User: The target is the LpdD-like chaperone-like domain-containing protein.

Target sequence: MSTYDLKSIRLEIIEAGVDKVFLVTGGQAHIGAVSTFYVEQERVSGMTVHIPGHKEQELCERLARKAALQLKVTVTVIMGIHFDSITRMQIDEIVHTAEKLMDEQLSRAPEQTQLSEELQEEQPI

Starting minibinder: SKTLTYTDEQYPKLLAEKRRLKDEADATGSPNAIRMYRLFGIMMAVAEILYLANGKKPVTITIFRN

All structures and binding effects here are computational predictions, with no experimental measurements behind them.

What does Phe40→Thr do in the binder's second helix?

Expert: It is predicted to be harmful. Both side chains touch target Met47, but threonine is smaller and more polar, so it probably covers that hydrophobic residue less well. The starting design remains the template.

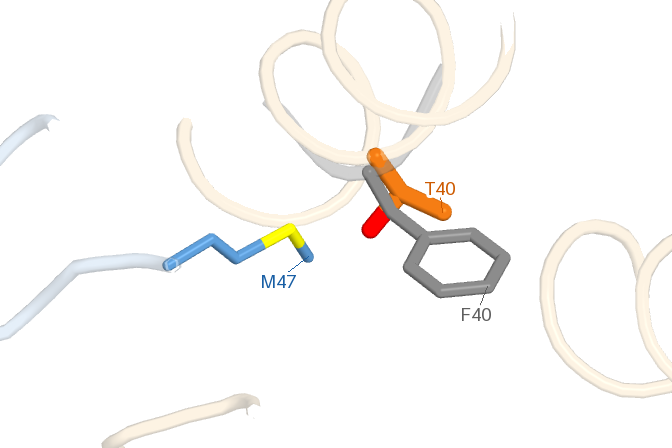
Phe40→Thr beside target Met47, with the old side chain gray, the new one orange and target residues blue. Dashes in these pictures mark polar contacts in a single prediction; the text follows the consensus of the predictions, so the two can differ.

User: What about Phe64→Leu, in the binder's second strand?

Expert: The prediction is that it is damaging. Leucine keeps the backbone hydrogen bond to target Gly46 and the contact with Phe37, but loses the ring's packing against Gly46 and Glu61. A flat aromatic side chain seems to span this site better.

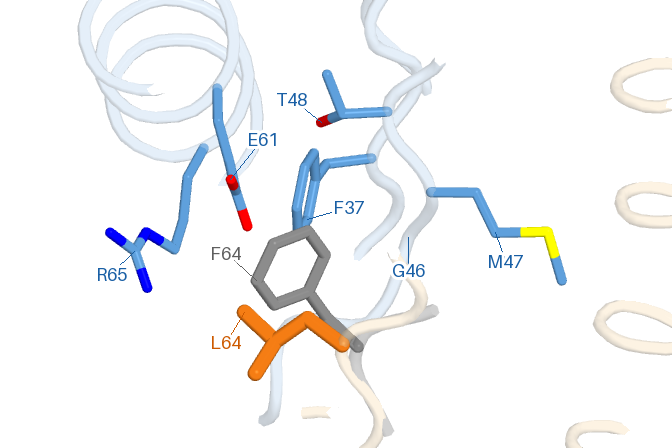
Phe64→Leu near target Phe37, Gly46 and Glu61.

User: And Phe40→Met?

Expert: This is predicted to be tolerated, leaving the template as it is. Methionine rests against target Met47 just as phenylalanine does, suggesting that a sizeable nonpolar side chain suffices without a ring.

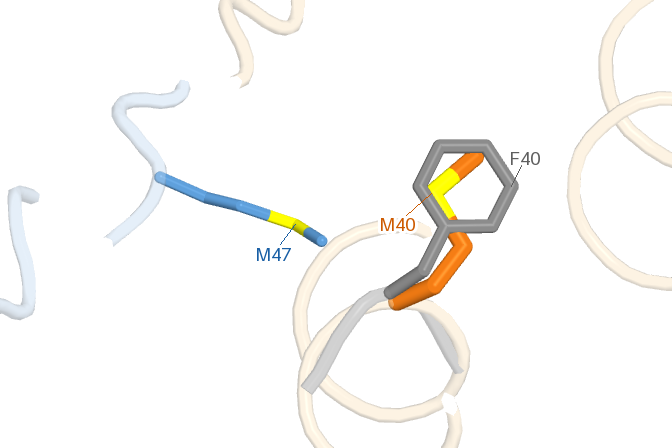
Phe40→Met next to target Met47.

User: How does Thr60→Ile + Phe64→His fare, with both in the second strand?

Expert: The pair is predicted to be advantageous and becomes the template. Ile60 keeps threonine's backbone bond and packing with target His50, and also reaches Pro52. His64 gives up packing on target Gly46, but its polar ring adds hydrogen bonds to Glu61 and Arg65. Either substitution, or both, could account for the gain.

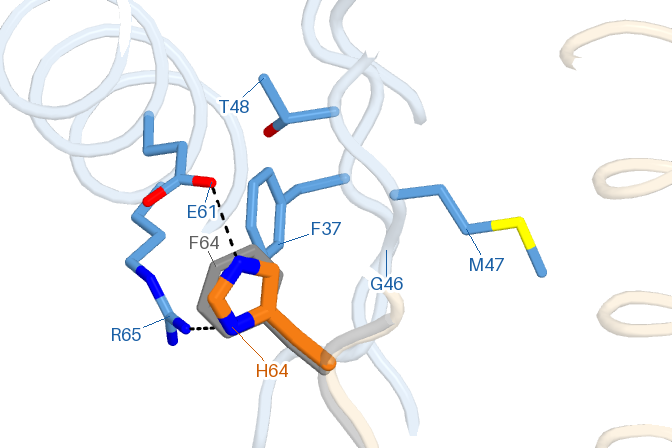
Phe64→His among target Phe37, Gly46, Glu61 and Arg65.

User: What happens with Asn66→Gln at the binder's C-terminus?

Expert: It is predicted to be harmless, with no gain to carry forward. Glutamine retains the backbone bond to target Ser45, but loses asparagine's contact with Arg43 and hydrogen bond to the Val44 backbone. Binder His64 also loses its bond to target Arg65. These bonds apparently contribute little.

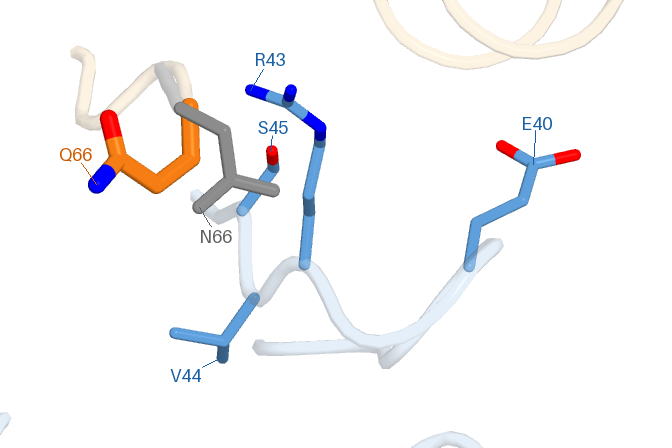
Asn66→Gln by target Arg43, Val44 and Ser45.

User: What about Met43→Pro, within the second helix?

Expert: Here the substitution is predicted to be severely damaging. Methionine lies across target Thr36, Met47 and Val49, whereas the proline design cannot be placed reliably on the target. Proline lacks the backbone NH that a helix needs, so it probably distorts the helix as well as removing that packing.

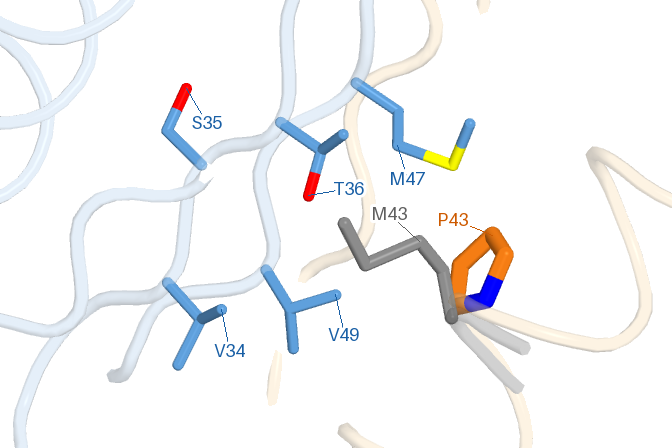
Met43→Pro facing target Thr36, Met47 and Val49.

User: And Leu52→Lys, farther along that helix?

Expert: It is predicted to be helpful, and joins Ile60 and His64 in the template. Neither side chain makes lasting contact with the target, so the contacts do not explain the gain. Lysine may simply suit a position exposed to water.

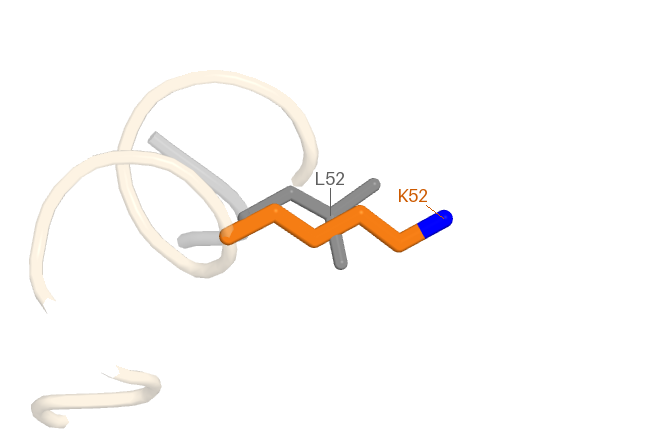
Leu52→Lys, with no target residue near enough to show.

User: What does Asn32→His do at the start of that helix?

Expert: Predicted binding is essentially unchanged, so the substitution is tolerated but not kept. Histidine preserves the hydrogen bond to target Tyr38 and the contact with Glu40. Its added packing against Tyr38 brings no evident benefit.

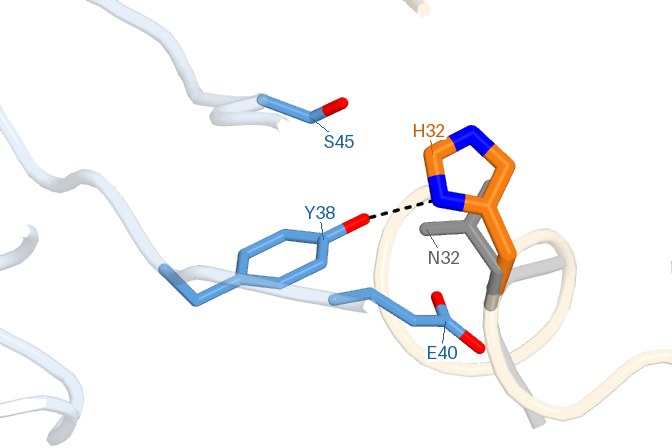
Asn32→His alongside target Tyr38 and Glu40.

User: How about Leu50→Trp, also in the second helix?

Expert: That is predicted to be harmful. Leucine touches only target Ile31, while tryptophan spreads over Ile31 to Val34 and Val49 to Ile51. Meanwhile, binder Met43 loses target Thr36, and binder Val46 loses target Val34. The bulky ring may displace its neighbors, offsetting the extra contact.

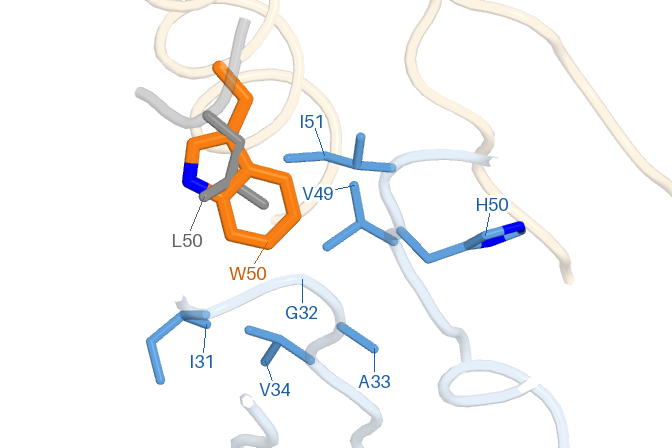
Leu50→Trp among target Ile31, Val34, Val49 and Ile51.

User: And Phe40→Asp?

Expert: It is predicted to be very harmful. Aspartate still touches target Met47, but sets a negative charge against a nonpolar side chain, which likely costs favorable interactions with water. This fits methionine being tolerated here while threonine is not.

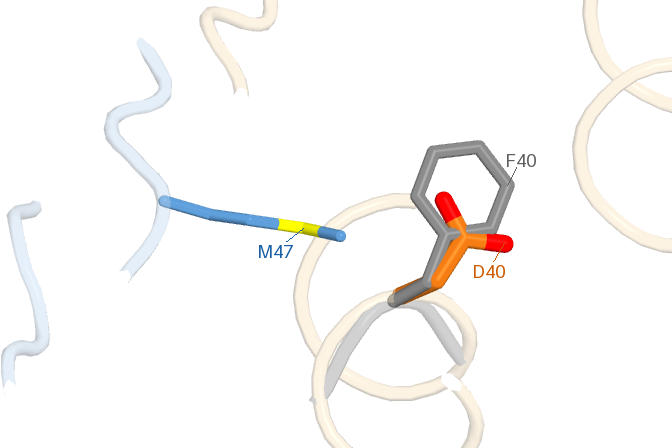
Phe40→Asp beside target Met47.

User: What comes of Ile60→Ser + Ile63→Tyr in the second strand?

Expert: Together they are predicted to be highly damaging. Ser60 holds on to target His50 but no longer reaches Pro52, and Tyr63 meets target Met47 with a larger, more polar group than isoleucine. Bonds from binder His64 to target Arg65 and binder Asn66 to target Ser45 also disappear. The strand may sit less well, though neither substitution can be singled out.

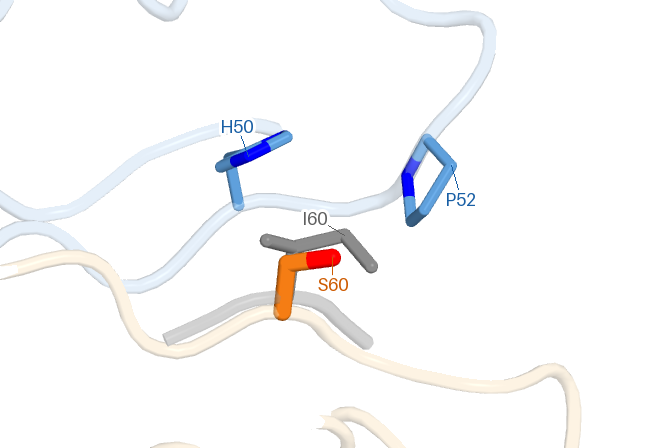
Ile60→Ser near target His50 and Pro52.

User: What does Asn66→Gln do now that the template carries Lys52?

Expert: Again it is predicted to be harmless, and Asn66 stays. As before, glutamine keeps the backbone bond to target Ser45 while letting go of Arg43 and Val44, so the terminal side chain seems to have some latitude.

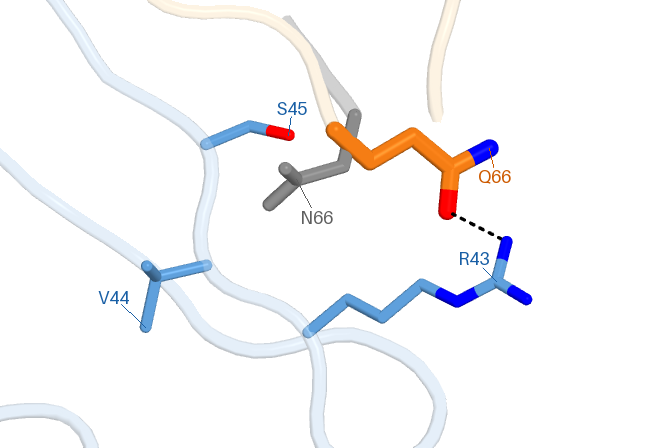
Asn66→Gln next to target Arg43, Val44 and Ser45.

User: What about His64→Tyr?

Expert: The predictions find it advantageous, making a new template with Lys52, Ile60 and Tyr64. Tyrosine loses the hydrogen bond to target Arg65, but keeps the one to Glu61, stays against Phe37 and restores packing on Gly46. Binder Asn66 also gains a bond to target Arg43. Tyrosine plausibly combines phenylalanine's coverage with histidine's ability to bond to the glutamate.

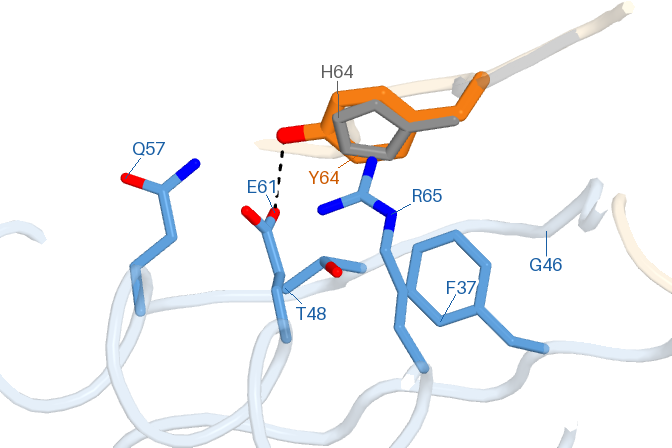
His64→Tyr among target Phe37, Gly46, Glu61 and Arg65.

User: How does Met43→Trp + Val46→Met fare in the second helix?

Expert: This design is predicted to be strongly damaging to binding. Trp43 adds target Val34, Ser35 and Thr48 to methionine's contacts, while Met46 touches target Val34 and Val49 just as valine does. Binder Met36, however, loses target Met47. The added bulk may crowd the helix against the target's sheet, but each substitution's share is unknown.

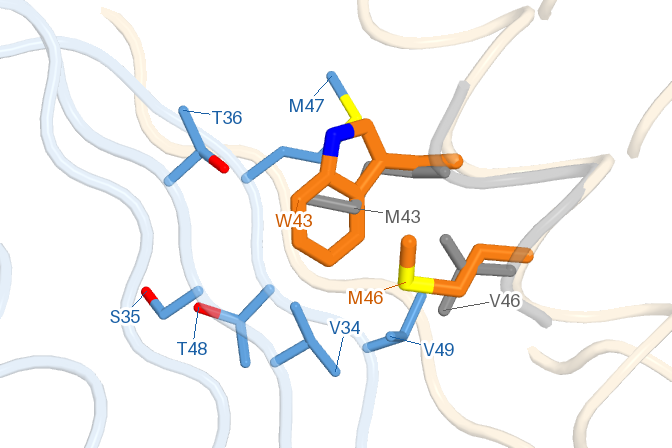
Met43→Trp + Val46→Met over target Val34, Thr36, Met47 and Val49.

User: And Ile60→Lys + Tyr64→Phe?

Expert: The combination is predicted to be very harmful. Lys60 keeps isoleucine's contacts with target His50 and Pro52, but brings a charge and less preference for a strand. Phe64 keeps its packing and adds target Arg65, yet lacks the hydroxyl that bonds to Glu61. Both changes could contribute.

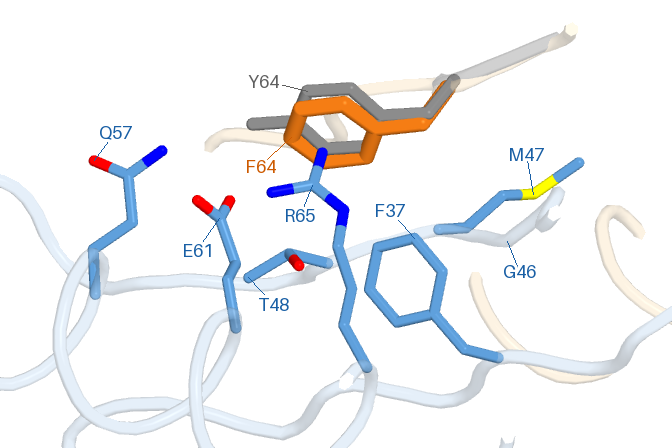
Tyr64→Phe near target Phe37, Gly46, Glu61 and Arg65.

User: What happens with Leu39→Ile + Leu50→Lys, both in the second helix?

Expert: They are predicted to be severely harmful as a pair. Ile39 keeps target Thr36 and Met47 but trades Gly46 for Tyr38. Lys50 replaces packing on target Ile31 with a bond to its backbone and contact with Ile51, while binder Val46 loses target Val34. Isoleucine's different branching, lysine's charge on a hydrophobic patch, or both may be responsible.

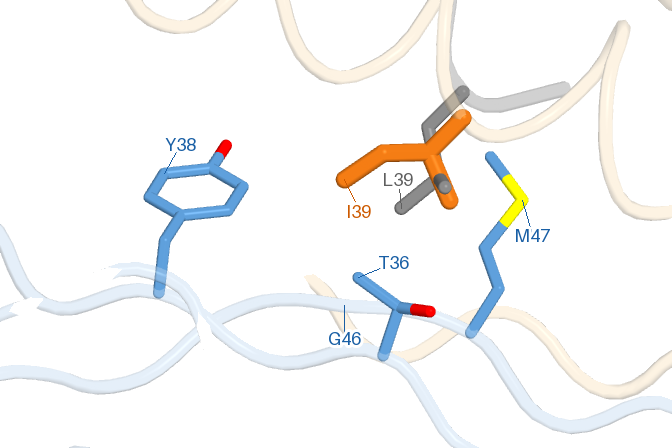
Leu39→Ile by target Thr36, Tyr38, Gly46 and Met47.

User: What about Val59→Ser in the second strand?

Expert: It is predicted to be highly damaging. Both residues only graze target Val49 and His50, so direct contact explains little. Binder Ile61 loses target Val49, though, and binder Asn66 loses its bond to target Arg43. Valine may support the binder's fold and hold the strand in position.

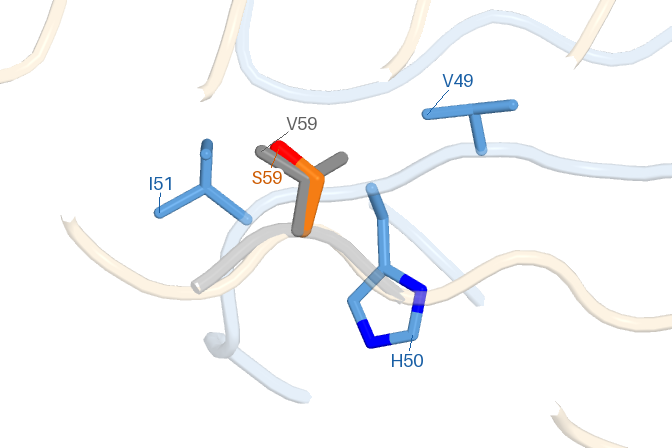
Val59→Ser near target Val49, His50 and Ile51.

User: Which design is best overall, and what does this target want from a binder?

Expert: The best carries Leu52→Lys + Thr60→Ile + Phe64→Tyr. It is predicted to bind far better than the starting design, with a confidently modelled interface.

Final sequence: SKTLTYTDEQYPKLLAEKRRLKDEADATGSPNAIRMYRLFGIMMAVAEILYKANGKKPVIITIYRN

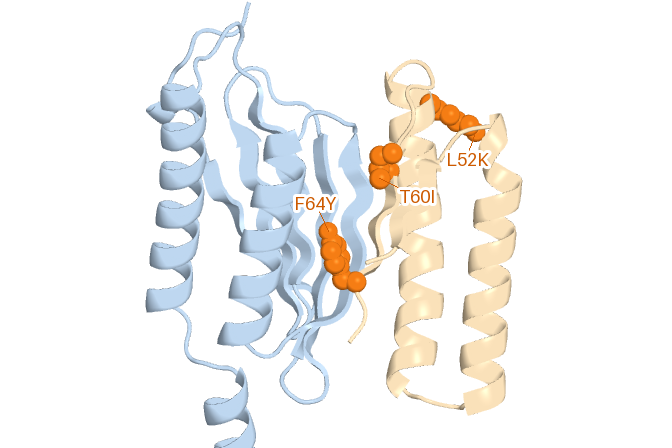
The whole final complex, with the target pale blue, the binder pale orange and side chains that differ from the start as orange spheres.

The predictions favor a strand that pairs with the target's sheet and a helix lying across its face. Binder positions 60, 62 and 64 make backbone bonds to target His50, Thr48 and Gly46. Position 64 does best with tyrosine, an aromatic ring that also bonds to target Glu61. Isoleucine is favored at 60, though it is never changed alone, and Val59 appears to be an important support.

Binder Met36, Leu39, Phe40, Met43, Val46, Leu50, Ile61 and Ile63 supply nonpolar cover centered on target Met47 and Val49 and extending to Ile31. Position 40 accepts phenylalanine or methionine. At the edge, binder Asn32 and Arg35 bond to target Tyr38 and Thr74. Positions 32 and 66 tolerate similar polar side chains, and lysine is preferred to leucine at 52, away from the interface.

The predictions disfavor small polar or charged residues against target Met47, proline within the helix, leucine at 64 and serine at 59. Both designs that put tryptophan in the helix gain contacts yet lose predicted binding, so fit appears to matter more than bulk.